# Minibinder edits against a DUF2325 domain-containing protein

The target is a DUF2325 domain-containing protein from Peptostreptococcaceae.

Target sequence: MSIVIYGGHDRMERIYIDEAKKIGLKAKVYTYGRNDMTKSIGKSDMVLIFTDTISHKIASTISKEAKKKNIPVIVCHNSSKTSFKNTIKEFVS

Starting binder sequence: MSKKAKKAVKAAKKLIEEGKDDPKYRKSFEKILEALNKALKSDDPANAFAKAILRAKVAEKKANKKMKKIYKKIIPNLMILMKLAS

Computed backbone of the complex, before any changes:
């Protein structure tokens, strides 16, 4: 299973990948907007958006593309390790 | 709640009850039902339905061939609910 993560901090990227891997998710992380940032959405099982670290405009673009491709979007308001762990834990317990 | 949403909830709950008939999977389907009911009461229902969908996808991946079919039928109904709540 795969997840595409938008937002968070560059220093946290490895932490997000490692925490996702513990529950069987392969993560790809975009900590800020890029021209090709939506290319991976259609191949993914889920999208997660950290709204504390990514602009409303970018979040809206990602959400619209995911909805178009029938990819579920999880919104996480806090990009901390604890918040991320708690959010993804709801999928597997 | 719209007619389409009511139909999707009814269909999802019927499939969850069908899955609970297998004792090995009963707890898995109970957790999906709990996630669905939480989403129906949530202040942010689209986000909560997305979480229920992902729980069902994780469970489907681990399930045997027979039970995979039930999870695969539940997921589209939860997707309808997420989209309507968006």

All structures and outcomes here are computed predictions, with no experimental test behind them.

Round 1. The starting binder serves as the parent sequence for Ala50Tyr, in helix 3, where the alanine just grazes target Pro72, Val73 and Ile74. The variant ranks far worse and is set aside. It has no reliably predicted placement on the target, possibly because a tyrosine ring cannot fit so close to the target's strand.

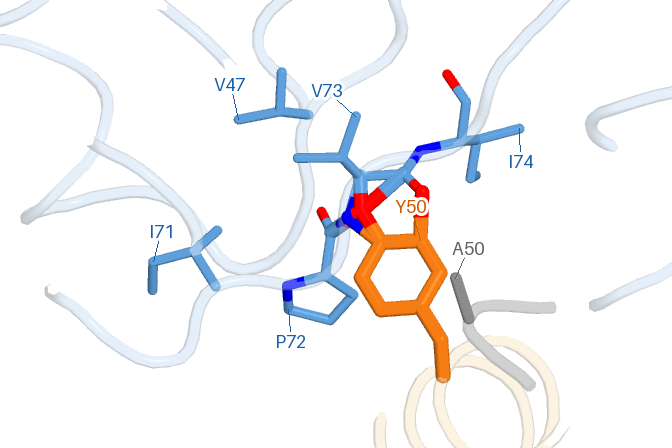
Ala50Tyr, with the old side chain in gray, the new one in orange, and target residues including Pro72, Val73 and Ile74 in blue. Throughout, dashed lines are the polar contacts of just the one model drawn; the text goes by what most predictions agree on, which may be fewer bonds.

Round 2. Lys51Arg changes a helix 3 lysine that lies against target Ile74, Glu90 and Phe91 and forms a salt bridge with Glu90. The prediction is about level, so the lysine stays. Arginine keeps the salt bridge and adds a hydrogen bond to the backbone of target Val75, with no evident benefit.

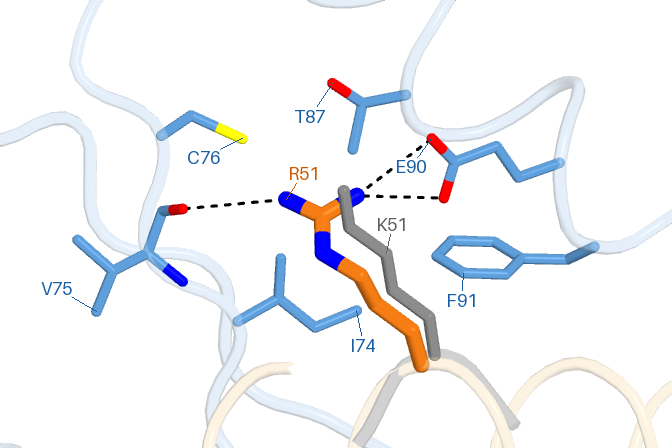
Lys51Arg beside target Ile74, Val75, Glu90 and Phe91.

Round 3. Leu54Arg replaces a helix 3 leucine nestled among target Met46, Pro72, Ile74 and Phe91. This edit comes out far behind in the prediction and is dropped. No dependable complex emerges, probably because a charged group is costly to bury among these nonpolar side chains.

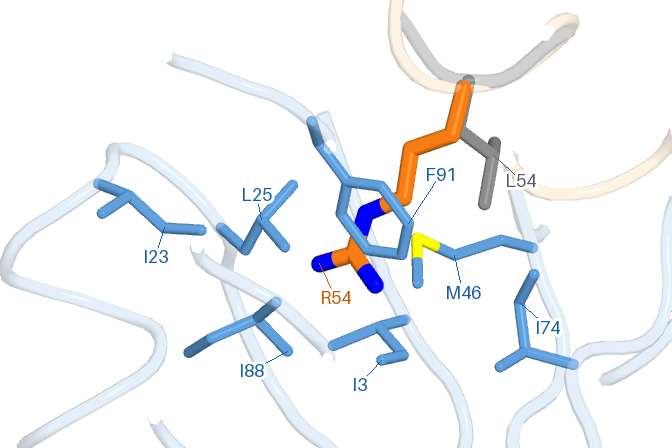
Leu54Arg, overlaid on the parent's pose, with target Met46, Ile74 and Phe91 among the residues drawn.

Round 4. Lys57Glu reverses the charge of a helix 3 residue that hydrogen-bonds to the backbone of target Asp45. The ranking is far worse, and the parent sequence stands. The variant's position on the target is uncertain, but repulsion between the new carboxylate and Asp45 is a plausible cause.

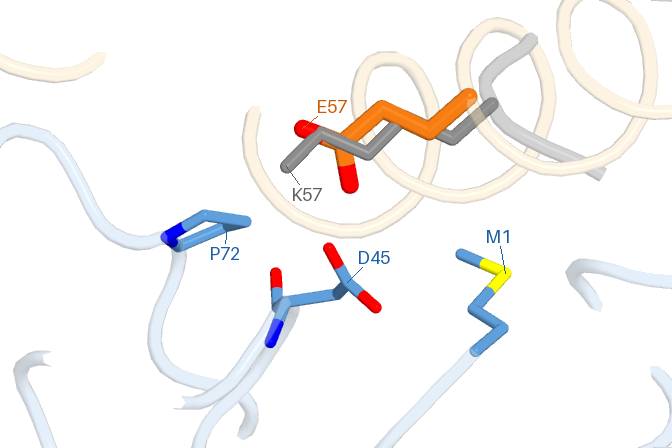
Lys57Glu near target Met1, Asp45 and Pro72.

Round 5. Asn77Leu alters a helix 4 residue with no consistent target contact. The variant ranks about the same and is not kept. Leucine makes no lasting contact either. Binder Arg55 now meets target Phe91 and binder Lys57 meets target Met1, but these shifts appear to count for little.

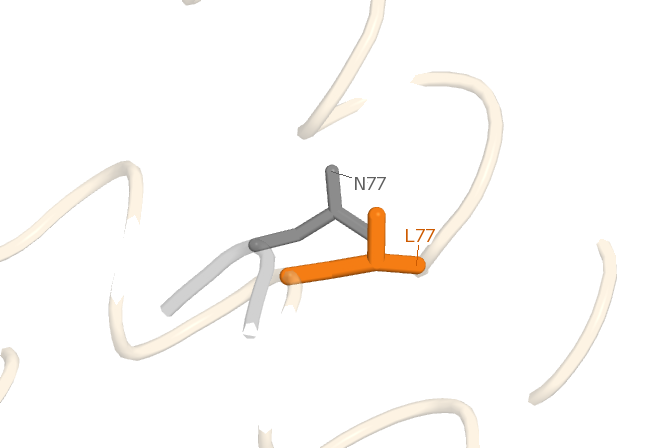
Asn77Leu, with no target residue near enough to draw.

Round 6. Val58Phe enlarges a helix 3 side chain that touches target Met1 and Val92. The variant is predicted to bind much more tightly and becomes the parent sequence. Phenylalanine keeps both contacts and also reaches target Ile23, Leu25 and Phe91. The ring probably fills a hydrophobic pocket that valine is too short to occupy, shielding more nonpolar surface from water.

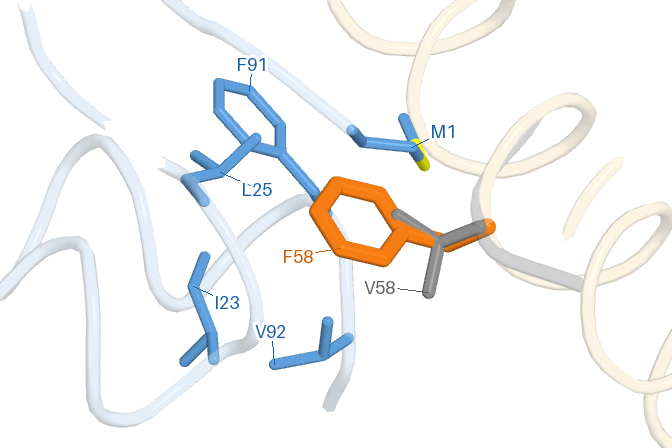
Val58Phe among target Met1, Ile23, Leu25, Phe91 and Val92.

Round 7. Met82Tyr edits helix 4, where the methionine rests on target Pro72. It comes out ahead in the prediction and is carried forward. Tyrosine stays on Pro72 and adds a hydrogen bond to the backbone of target Val73. Aromatic rings often stack well on proline, though this round alone cannot separate the ring's contribution from the hydroxyl's.

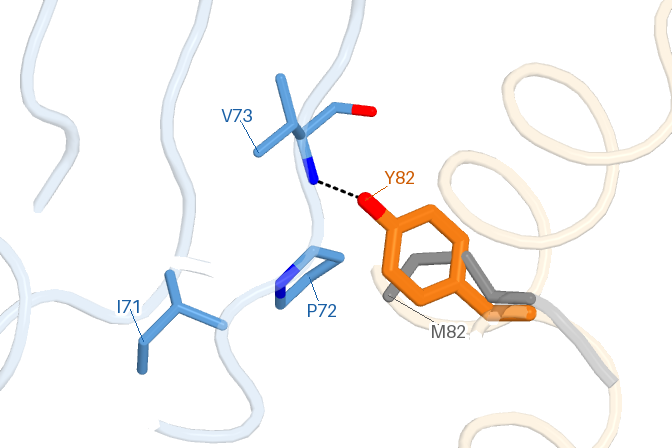
Met82Tyr beside target Ile71, Pro72 and Val73.

Round 8. Lys61Met removes the charge from a helix 3 residue that leans on target Met1. The ranking hardly moves, leaving the parent sequence as it is. Methionine touches the same residue, while binder Leu54 loses contact with target Ile74. The lysine's hydrocarbon stem may already supply what packing is useful here.

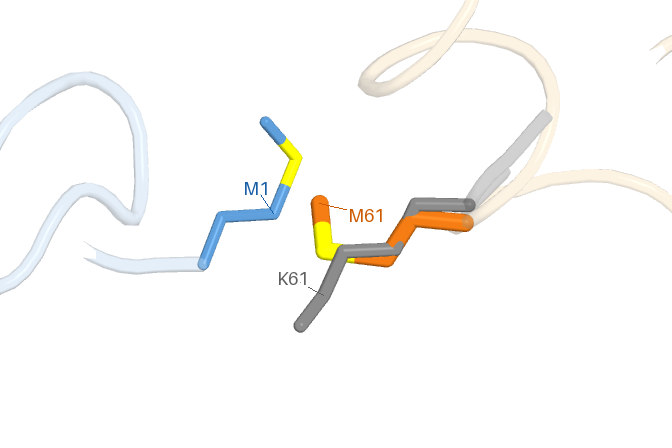
Lys61Met next to target Met1.

Round 9. Ala50Leu lengthens the alanine, which in the current parent sequence sits against target Ile74. Predicted binding is much weaker, and the edit is discarded. Leucine touches target Pro72, Val73 and Ile74, and binder Lys57 reaches Pro72. However, binder Asn47 loses its hydrogen bond to the target Val75 backbone, and binder Lys51 loses its packing against target Ile74 and Glu90. The extra bulk probably keeps helix 3 from seating closely, which also fits the tyrosine result.

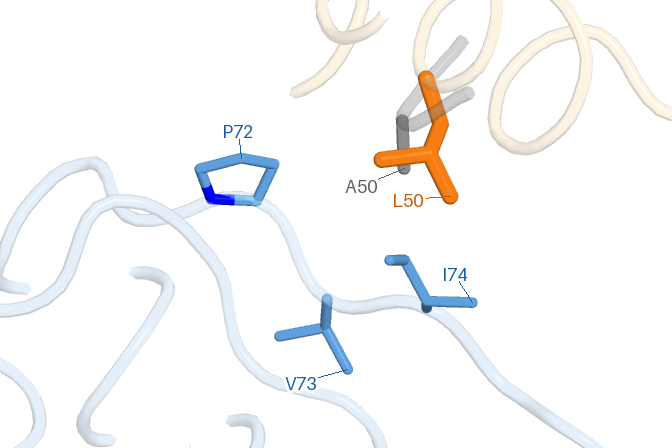
Ala50Leu against target Pro72, Val73 and Ile74.

Round 10. Lys57Ser shortens the lysine that now touches target Met1 as well as bonding to the target Asp45 backbone. The two designs rank about equally, and lysine is retained. Serine loses the hydrogen bond and only brushes Met1. That bond therefore seems dispensable, which points to the negative charge as the trouble in round 4.

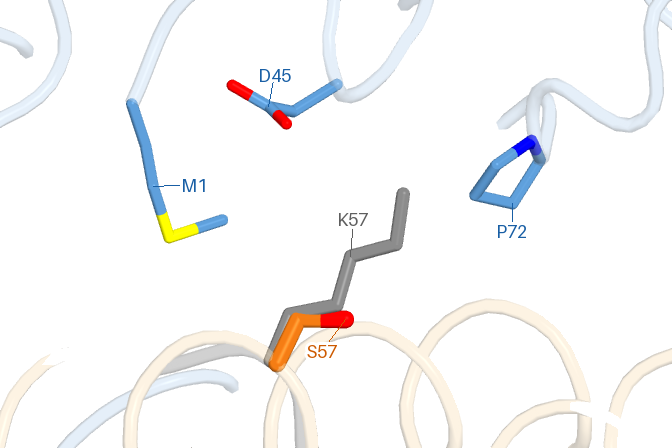
Lys57Ser with target Met1, Asp45 and Pro72.

Round 11. Leu54Ile moves the branch point of the side chain surrounded by target Met46, Pro72, Ile74 and Phe91. The variant ranks better and takes over as the parent sequence. Isoleucine meets the same residues, and binder Lys51 loses contact with target Phe91. The contacts do not explain the gain, although a subtly better shape match is possible.

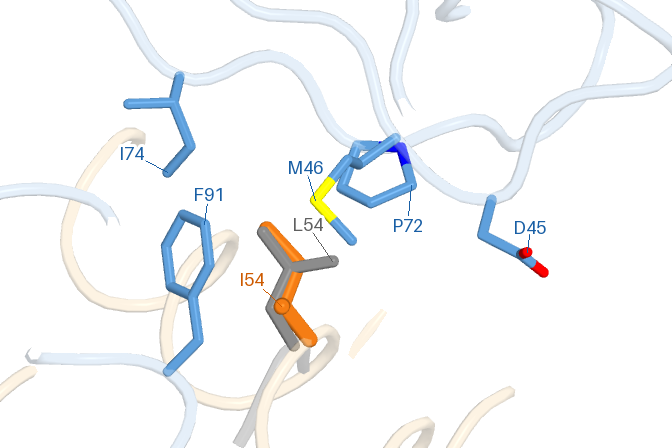
Leu54Ile among target Met46, Pro72, Ile74 and Phe91.

Round 12. Tyr82Phe removes the hydroxyl from the tyrosine that lies on target Pro72 and bonds to the target Val73 backbone. Predicted binding is essentially unchanged, so tyrosine remains. Phenylalanine presses against both residues without the hydrogen bond, while binder Lys57 picks up target Pro72 and binder Ser86 picks up target Lys67. This suggests that the ring accounts for most of the gain in round 7.

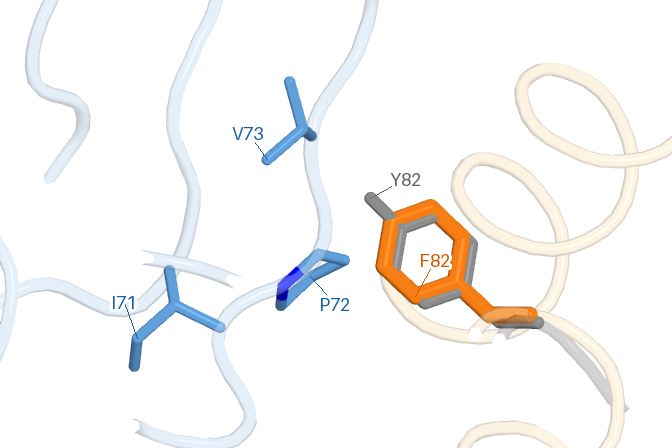
Tyr82Phe beside target Ile71, Pro72 and Val73.

Round 13. Lys51Leu replaces the lysine that contacts target Ile74 and pairs its charge with target Glu90. The edit comes out roughly even and is not adopted. Leucine lies against target Glu90 and Phe91. Binder Arg55 gains a salt bridge to Glu90 and a contact with Phe91 while giving up its bond to the target Ser93 backbone, so it may compensate for the missing lysine.

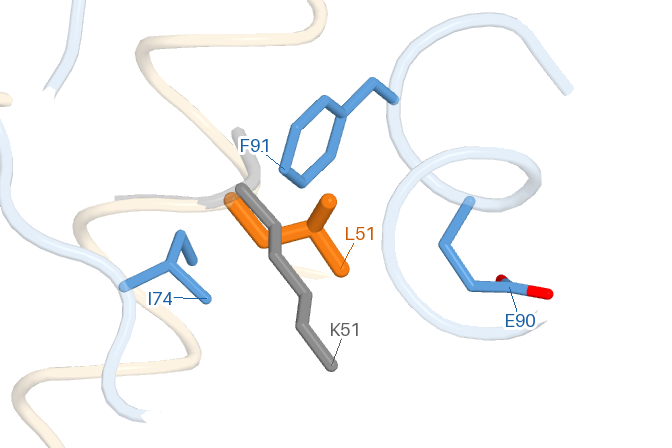
Lys51Leu near target Ile74, Glu90 and Phe91.

Round 14. Tyr82Arg puts a flexible, charged side chain in place of the tyrosine that engages target Pro72 and Val73. The variant is predicted to bind more weakly, and the parent sequence holds. Arginine still touches Pro72 but lacks the bond to Val73. Binder Ala50 also loses contact with target Ile74, and binder Lys83 loses its hydrogen bond to target Asn70. Since phenylalanine manages without the Val73 bond, trading the ring for a charge is the likelier cause.

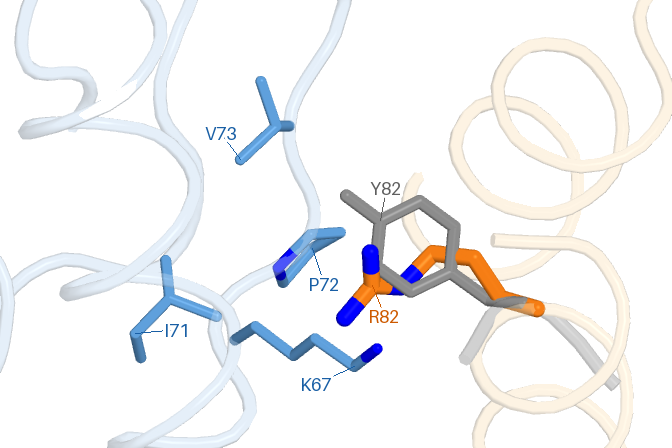
Tyr82Arg with target Lys67, Ile71, Pro72 and Val73.

Round 15. Phe58Trp expands the ring that sits among target Met1, Ile23, Leu25, Phe91 and Val92. There is little change in rank, and phenylalanine stays. Tryptophan reaches the same residues, and binder Lys61 gains a salt bridge with target Asp45. The pocket seems to accept the larger ring without rewarding it.

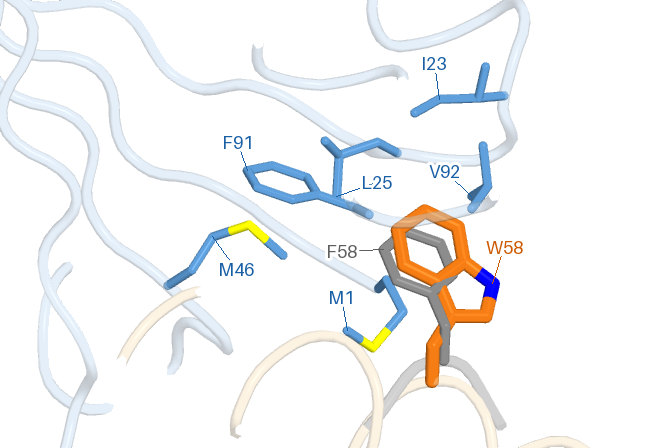
Phe58Trp among target Met1, Ile23, Leu25, Phe91 and Val92.

Round 16. Lys31Arg edits helix 2, where the lysine hydrogen-bonds to the backbone of target Ser93. It ranks alongside the parent sequence and is left out. Arginine only skims Ser93, while binder Ser86 gains a contact with target Lys67. A bond to the very end of the target chain, which may be mobile, probably contributes little.

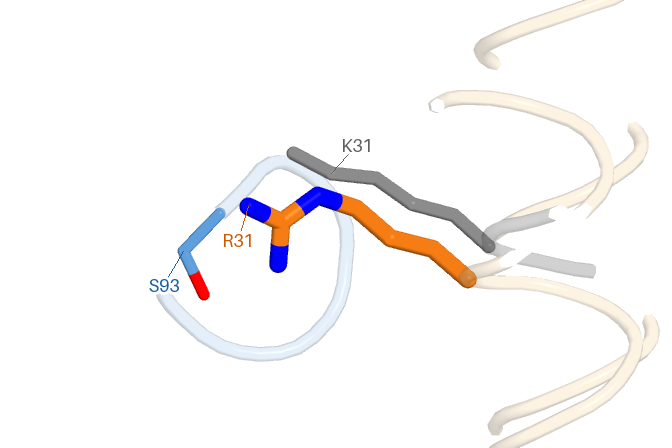
Lys31Arg next to target Ser93.

Round 17. Lys61Glu reverses the charge of the lysine resting on target Met1. The prediction shows no real difference, so the edit is not carried forward. Glutamate keeps the contact and adds a hydrogen bond to the Met1 backbone. With positive, neutral and negative side chains faring alike, this position appears indifferent to charge.

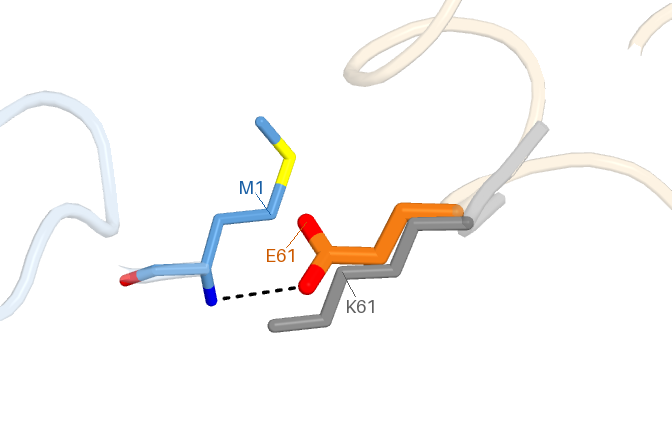
Lys61Glu next to target Met1.

Round 18. Ala50Ile places a branched side chain where alanine meets target Ile74. The variant falls far behind in the prediction, and alanine is kept. Isoleucine touches target Pro72, Ile74 and Phe91, binder Asn47 and Lys51 also reach Phe91, and binder Ile54 reaches target Val92. Yet Asn47 loses both its hydrogen bond and its packing with target Val75, and Lys51 leaves Ile74. As with leucine, bulk seems to displace the helix, and the new contacts do not make up for it.

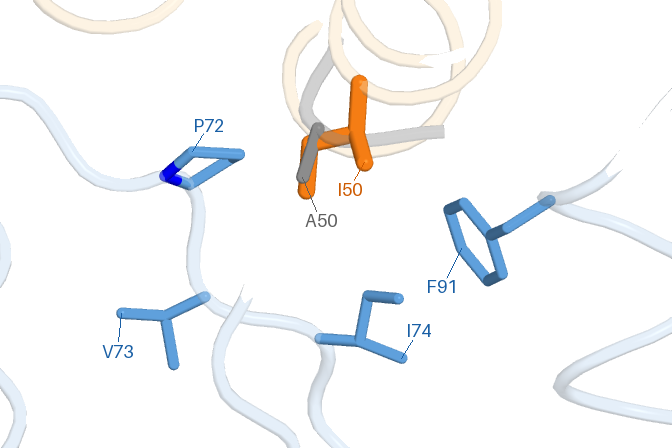
Ala50Ile against target Pro72, Val73, Ile74 and Phe91.

The best design overall is the parent sequence from round 11, carrying Leu54Ile, Val58Phe and Met82Tyr. It ranks far better than the starting binder, and its interface is predicted with confidence.

Final binder sequence: MSKKAKKAVKAAKKLIEEGKDDPKYRKSFEKILEALNKALKSDDPANAFAKAIIRAKFAEKKANKKMKKIYKKIIPNLMILYKLAS

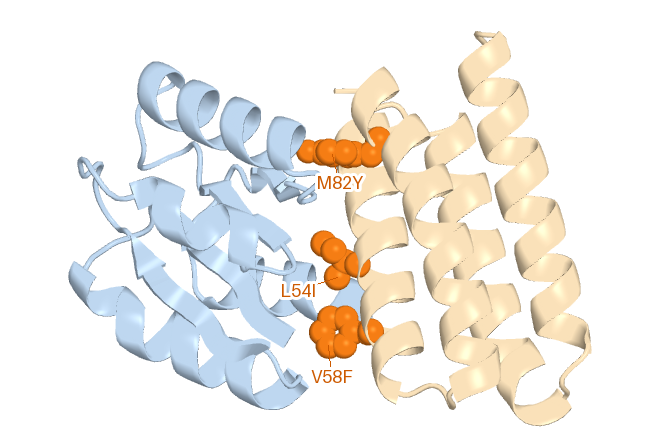
The final complex, with the target in pale blue, the binder in pale orange, and the side chains from Leu54Ile, Val58Phe and Met82Tyr as orange spheres.

The predictions favor a binder whose helix 3 lies close against the target's hydrophobic surface. Binder position 58 does best with an aromatic ring, phenylalanine or tryptophan, in the pocket lined by target Met1, Ile23, Leu25, Phe91 and Val92. Position 54 suits a branched nonpolar side chain against target Met46, Pro72, Ile74 and Phe91, with isoleucine ahead of leucine. Alanine is favored at position 50, apparently leaving binder Asn47 within reach of the target Val75 backbone. On helix 4, position 82 favors tyrosine or phenylalanine over target Pro72.

Binder positions 31, 51, 61 and 77 tolerate the edits tried, and position 57 accepts serine. The predictions argue against bulk at position 50, arginine at 54 or 82, and a negative charge at 57, beside target Asp45.